# A nanobody at the helices and tail of a MarR regulator

An asparagine stands at the end of a helix in the target, a MarR-family transcriptional regulator from Bifidobacterium, just where the chain runs out into a long tail. The starting nanobody holds it in hydrogen bonds from CDR2, while CDR3 lies against a largely hydrophobic surface formed by several helices.

Target sequence: MCDAMHLGLDVRSLHNLIRRTLSAMMPPEVQHLSAPNVQLLIYLSHNEDHDVYQHELDRVFSITRSTDSRVLSLMEKKGLIERKSVDHDARLRKIVLTDSAREITKRIEQNANQMEEIMLQGFSHDERIYIHESLQRMKSNLLNSEFSPDPQHVASEDEQSAQDPA

Starting nanobody: QVQLQESGGGLVQAGGSLRLSCAASGTFYDTARQGWYRQAPGKERELVAGITLKGRTNYADSVKGRFTISRDNAKNTVYLQMNSLKPEDTAVYYCAVAAVSHSWFLPDIIYWGQGTQVTVSS

Predicted complex (target, then binder):
Amino acid sequence: MCDAMHLGLDVRSLHNLIRRTLSAMMPPEVQHLSAPNVQLLIYLSHNEDHDVYQHELDRVFSITRSTDSRVLSLMEKKGLIERKSVDHDARLRKIVLTDSAREITKRIEQNANQMEEIMLQGFSHDERIYIHESLQRMKSNLLNSEFSPDPQHVASEDEQSAQDPA
Amino acid sequence: QVQLQESGGGLVQAGGSLRLSCAASGTFYDTARQGWYRQAPGKERELVAGITLKGRTNYADSVKGRFTISRDNAKNTVYLQMNSLKPEDTAVYYCAVAAVSHSWFLPDIIYWGQGTQVTVSS
């Protein structure tokens, strides 16, 4: 017999609302981009401490080489990335965000931080800690269960939105 | 970011043993399951053995009692001890680690090793 209170459904409902809110806050320049393309921009913005090449993206996102080339070409055409030669190997082209893409990713993340503040309005520091610890415990229970996700069988968000809008 | 370094594969006679290692470097947060997967020619990749952060293990039925997964948390390394090897165990063995994203927009990212060949001759 099901319990009338389903905290898992509450979490799913909150997640859906968060996604809708973040989408509504998206800068106009990227509102037409697919979720995988936005994810790629954010990844690049977080990894400017080293040179990023296509093979790194292939491994991180489990994307085929031809799919990555198509996505990268579209982003380059839109002025979001550049592919630059490196001094020691003319065959290697590093992937670098443009200044406009850096501004866009900063705005995206600032908007997400703003949403976090709106969502937690009225919560005390102790309440925030309690919620955080409770969510971590729920996650730990699932991650340590016999049903813990199998990487080979988990559909990624990339697979669910793999159709590149172009 | 997480990088995986696999070692220990090779050619071995039936009944022999091999030990695979998977060292992960980089920043870990929460991991769902670390472990070993294999893919034989013409077959789908399958789970061989997995281990959680609290040490709960799971095994494919075909390897129970012969294979043992373990982890050394200080070295961020997962091991697969493979004993009593059979020709049916011949496959490319992959290490995998799931990394939980701290970004609003990035999903959980699954890192796969490049694979190491294990060949068991009869």

Numbering runs sequentially along each chain and follows no antibody scheme. All structures and binding changes here are computed, and none is measured in the laboratory. Each candidate carries one substitution in the nanobody and is compared with the current lead, initially the starting design.

## 1. Position 104

The first candidate changes W to K at position 104 in CDR3, where tryptophan packs against the target's I18, L22, A112, M115 and E116. Under this substitution, predicted affinity drops sharply. No reliable pose emerges. A slender, charged lysine probably cannot replace a broad ring on this mostly nonpolar patch.

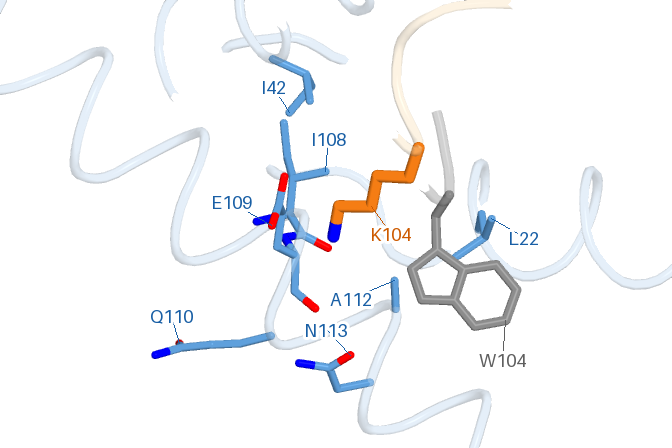
W to K at position 104, overlaid on the earlier pose near L22, I108 and A112, with the old side chain gray, the new one orange and target residues blue. Dashes in these pictures mark polar contacts in a single prediction; the description keeps to bonds found in a majority of the models.

## 2. Position 107

CDR3's P107 only grazes the target's Q39. For P to K at position 107, the model expects binding to fall. The complex is too uncertain to interpret, and so small a contact explains little; proline may matter more for holding the loop's shape.

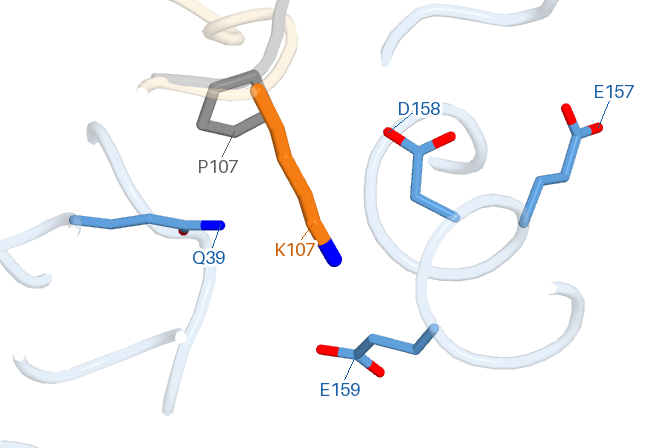
P to K at position 107, with the target's Q39, E157, D158 and E159.

## 3. Position 109

I109, also in CDR3, rests on the target's V60. The variant with I to T at position 109 shows a predicted loss in affinity and has no dependable pose. Threonine is smaller and carries a hydroxyl, which likely makes it a poorer partner for valine.

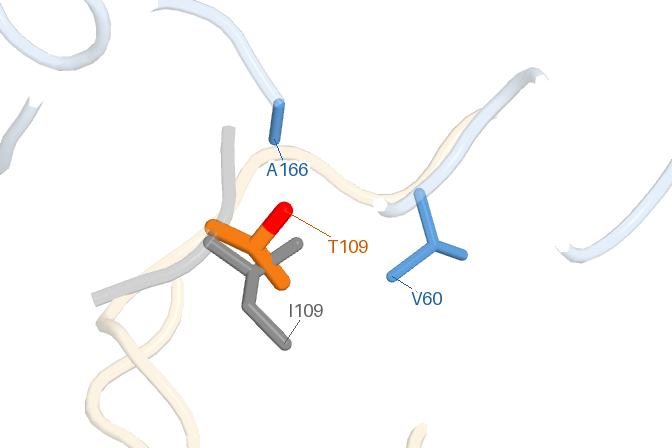
I to T at position 109, with the target's V60 and A166.

## 4. Position 54

In CDR2, K54 packs against the target's N144 and hydrogen-bonds to it through the backbone. Following K to Y at position 54, the modelled complex shows greatly impaired binding. Its geometry is uncertain. Tyrosine could make the same backbone bond, so the trouble may be fitting a rigid ring here.

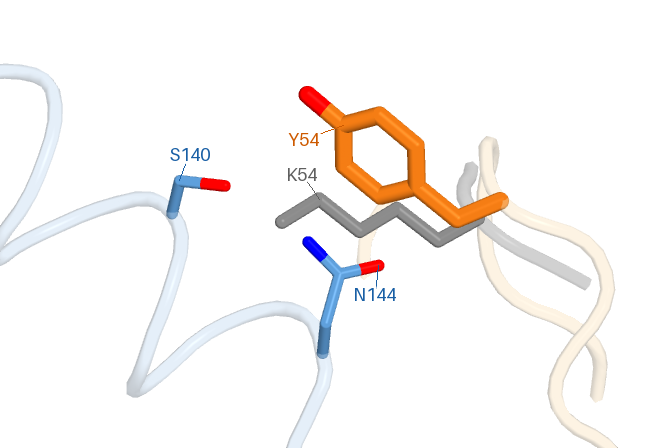
K to Y at position 54, overlaid on the earlier pose beside the target's S140 and N144.

## 5. Position 33

R33 of CDR1 lies against S148 in the target's tail and hydrogen-bonds to its backbone. Changing R to Y at position 33 weakens predicted binding, leaving no trustworthy pose. A stiff, neutral ring may reach that backbone less readily than a flexible, positive side chain.

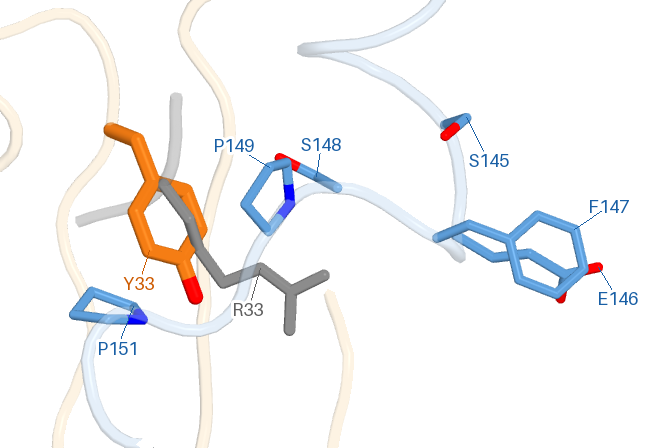
R to Y at position 33, overlaid on the earlier pose along the target's S145 to P149 and P151.

## 6. Position 104

The next candidate puts V in place of W at position 104, the ring lying between the target's I18, L22 and M115. What happens to predicted binding is that it falls steeply. The model cannot place the nanobody with confidence. Valine is nonpolar but presumably much too small to cover the patch.

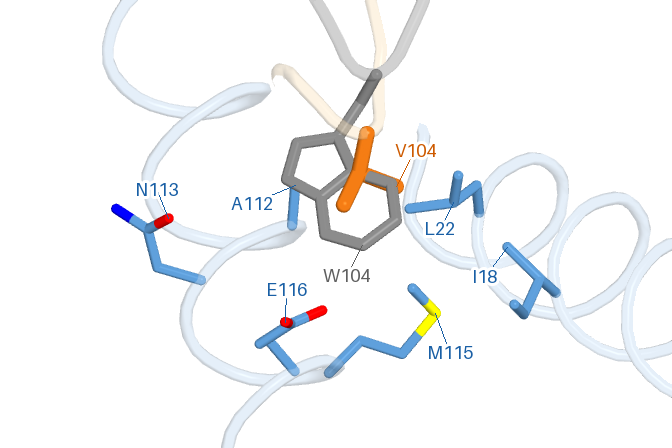
W to V at position 104, with the target's I18, L22, A112 and M115.

## 7. Position 104

W to I at position 104 offers the same target patch a somewhat longer aliphatic group. Under this substitution, computed affinity goes far down, again without a settled pose. Together, lysine, valine and isoleucine suggest that the site needs tryptophan's size and flat shape as well as its hydrophobicity.

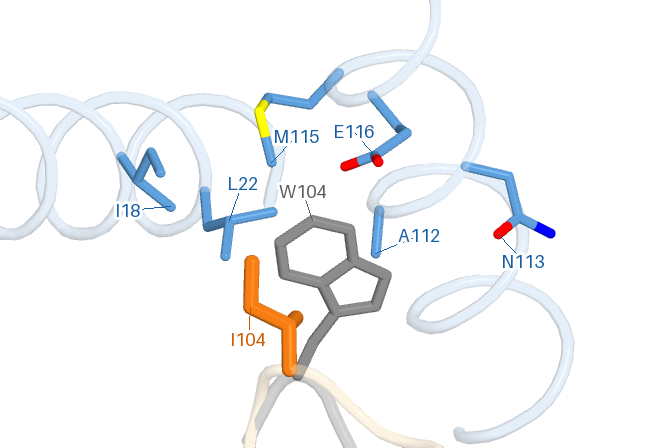
W to I at position 104, with the target's I18, L22, M115 and E116.

## 8. Position 29

Y29 in CDR1 has no steady contact with the target. For Y to R at position 29, the model expects binding to decline. No clear pose results, and the contacts do not explain the loss. One possibility is repulsion from the target's K139.

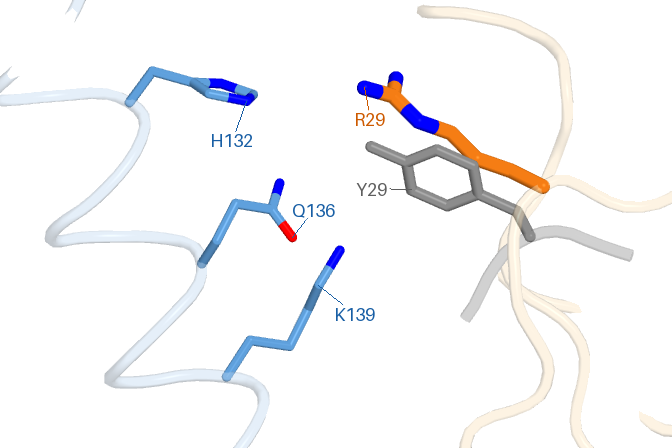
Y to R at position 29, overlaid on the earlier pose near the target's H132, Q136 and K139.

## 9. Position 33

R to E at position 33 reverses the charge of the side chain bonded to the target's S148 backbone. This variant registers a predicted loss in affinity, with no secure pose. Glutamate cannot donate a side-chain hydrogen bond, and the target's acidic E146 and D150 may repel it.

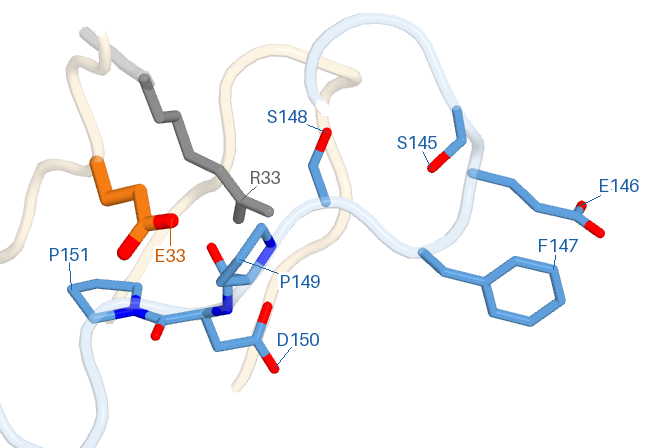
R to E at position 33, with the target's S145 to P151.

## 10. Position 33

R to K at position 33 keeps a positive charge against the target's S148. Following this substitution, the modelled complex shows improved binding, and the candidate becomes the current lead.

Lysine retains the S148 contacts and adds packing and a salt bridge with the target's D150, the likely source of the gain. Elsewhere, the nanobody's Y37 bonds to the backbone of the target's Q152, while its L47 and R56 settle against D150 and E146 respectively.

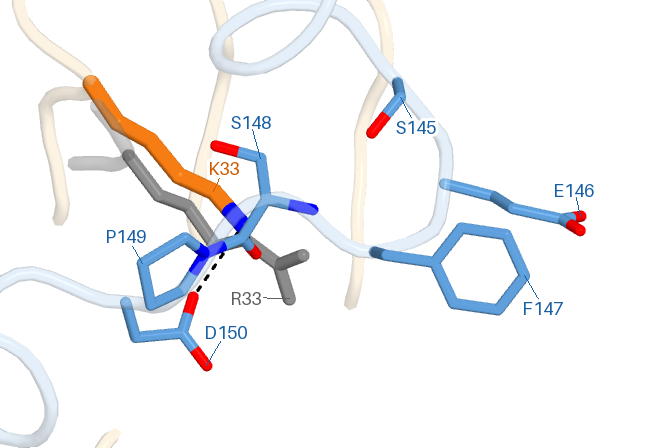
R to K at position 33, with the target's S145 to D150.

## 11. Position 109

I to L at position 109 moves the branch point of the side chain touching the target's V60. It leaves predicted binding essentially unchanged, and the current lead keeps isoleucine. Leucine reaches the target's Y43 as well as V60, but an extra contact need not bring a net benefit.

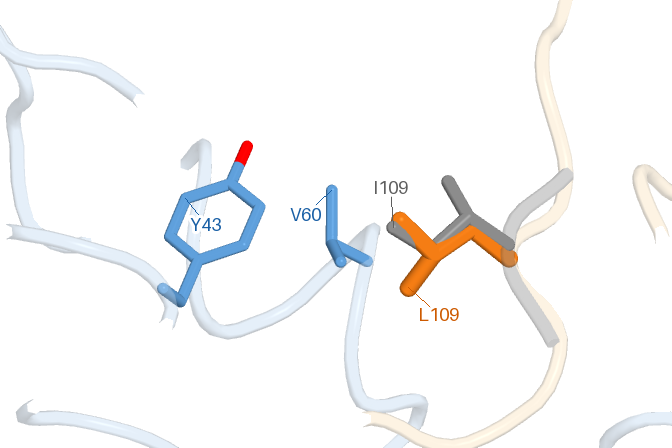
I to L at position 109, with the target's Y43 and V60.

## 12. Position 58

In the current lead, N58 of CDR2 hydrogen-bonds to the target's D150. With N to Q at position 58, what happens to computed binding is that it drops heavily. No convincing pose remains. The amide is preserved, so the extra methylene probably carries it out of register with the aspartate.

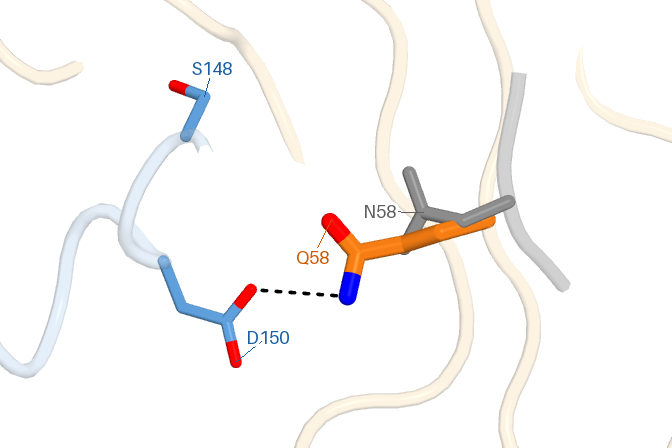
N to Q at position 58, with the target's S148 and D150.

## 13. Position 109

I to F at position 109 puts a ring where isoleucine meets the target's V60. Under this substitution, predicted affinity goes up, and phenylalanine joins K33 in the current lead. It packs on the target's Y43 and V60. Leucine touches both too, so the advantage plausibly lies in a broader aromatic surface.

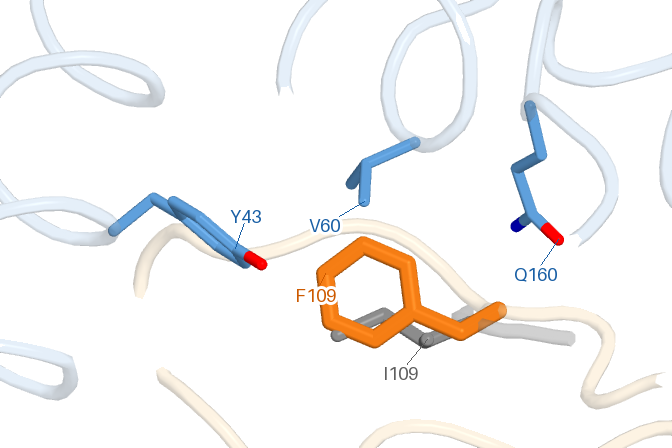
I to F at position 109, with the target's Y43, V60 and Q160.

## 14. Position 33

K to R at position 33 restores arginine where lysine engages the target's S148 and D150, now with F109 present. For this candidate, the model expects binding to fall.

Arginine bonds to the target backbone at E146 and S148, and its own backbone bonds to P149, which the nanobody's A32 also touches. It still packs on D150, but the salt bridge disappears, as do the nanobody's L47 and N58 contacts with D150 and its I110 contact with Q152. The new backbone bonds apparently cannot make up for these losses.

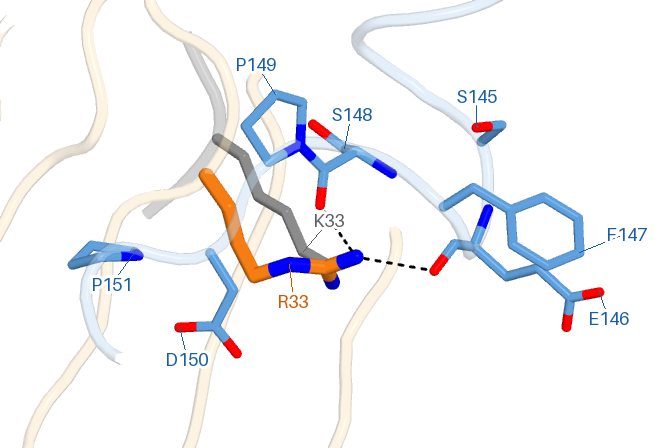
K to R at position 33, with the target's S145 to P151.

## 15. Position 108

D108 in CDR3 packs against the target's V154. The variant with D to L at position 108 shows a large predicted loss in affinity.

Leucine still touches V154, and the nanobody's W104 gains a hydrogen bond to the target's N113. However, K33 loses its salt bridge and N58 its hydrogen bond to the target's D150, and I110 leaves the target's Q152. Aspartate may support a loop shape that keeps the tail aligned.

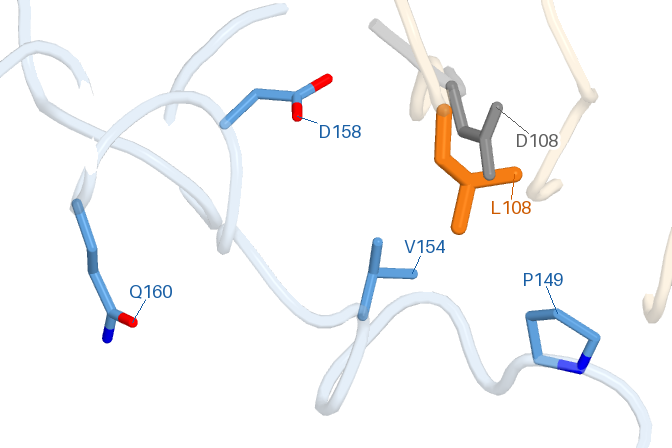
D to L at position 108, with the target's P149, V154, D158 and Q160.

## 16. Position 33

K to G at position 33 removes the side chain that bridges the target's S148 and D150. Following this substitution, the modelled complex shows severely impaired binding and no well-defined pose. Glycine offers neither reach nor charge, and its flexibility may also loosen CDR1.

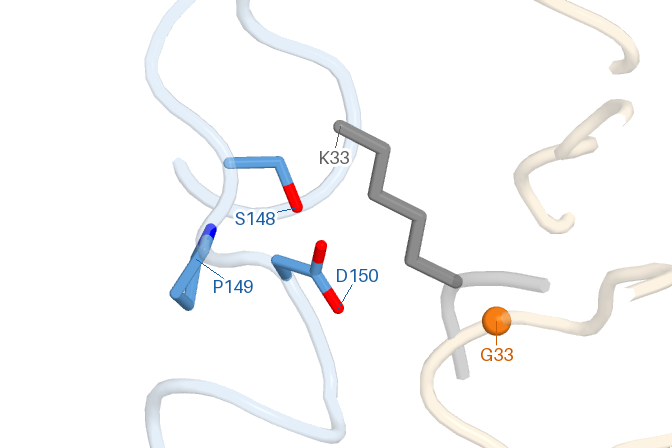
K to G at position 33, with the target's S148, P149 and D150.

## 17. Position 106

CDR3's L106 sits against the target's Q39, I42 and Y43. Changing L to I at position 106 greatly weakens predicted binding. Isoleucine keeps I42 and Y43 but loses Q39. Since the two residues are isomers, the likely cause is shape, with branching near the backbone fitting poorly.

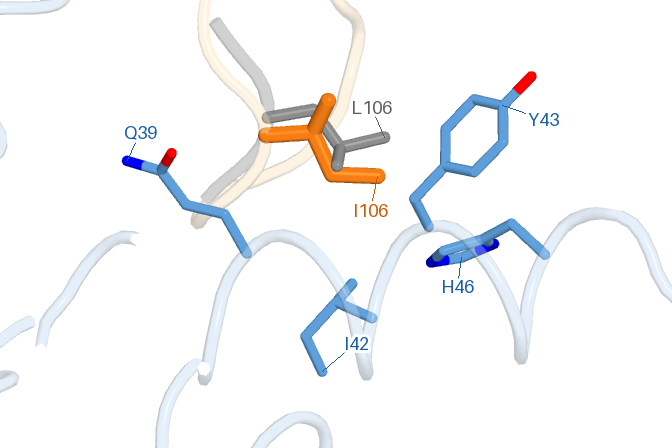
L to I at position 106, with the target's Q39, I42, Y43 and H46.

## 18. Position 53

L53 of CDR2 makes a backbone hydrogen bond to the target's N144. With L to P at position 53, what happens to predicted binding is that it rises, and proline is carried forward. Packing against N144 replaces the hydrogen bond. The ring may hold CDR2 in a shape that suits the asparagine.

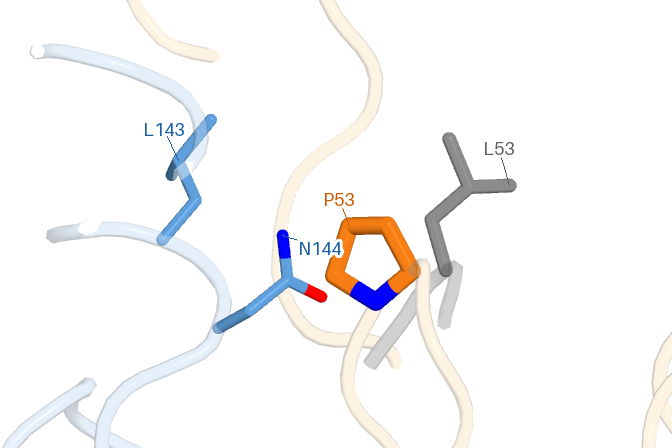
L to P at position 53, with the target's L143 and N144.

## What the target asks of a binder

The best design combines R to K at position 33, L to P at position 53 and I to F at position 109. Its predicted binding is far better than the starting nanobody's, although the modelled interface is only moderately confident.

Final nanobody: QVQLQESGGGLVQAGGSLRLSCAASGTFYDTAKQGWYRQAPGKERELVAGITPKGRTNYADSVKGRFTISRDNAKNTVYLQMNSLKPEDTAVYYCAVAAVSHSWFLPDFIYWGQGTQVTVSS

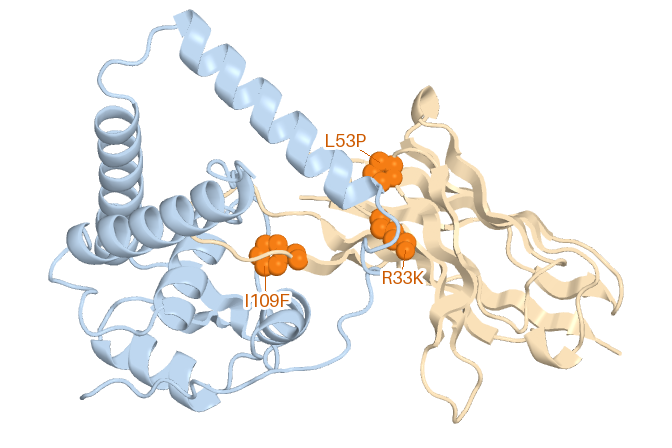
The final complex, with the target pale blue, the nanobody pale orange and the substituted side chains as orange spheres.

On the target's helices, the predictions favor large, well-fitted hydrophobic groups from CDR3: tryptophan at 104 against I18, L22 and M115, leucine at 106 against Q39, I42 and Y43, and phenylalanine at 109 against Y43, V60 and F61. The nanobody's F105 also packs here, though it is never varied.

Along the target's tail, they favor precise polar contacts, with lysine at 33 and asparagine at 58 converging on D150. Around the target's N144, they favor proline at 53 and lysine at 54. The nanobody's Y29, P107 and D108 are best retained, despite their sparse contacts when tested.

The predictions argue against smaller side chains at 104, a small polar one at 109, an aromatic ring at 54, and loss of the positive charge at 33. Even conservative exchanges call for care, since glutamine at 58 and isoleucine at 106 both carry large predicted costs.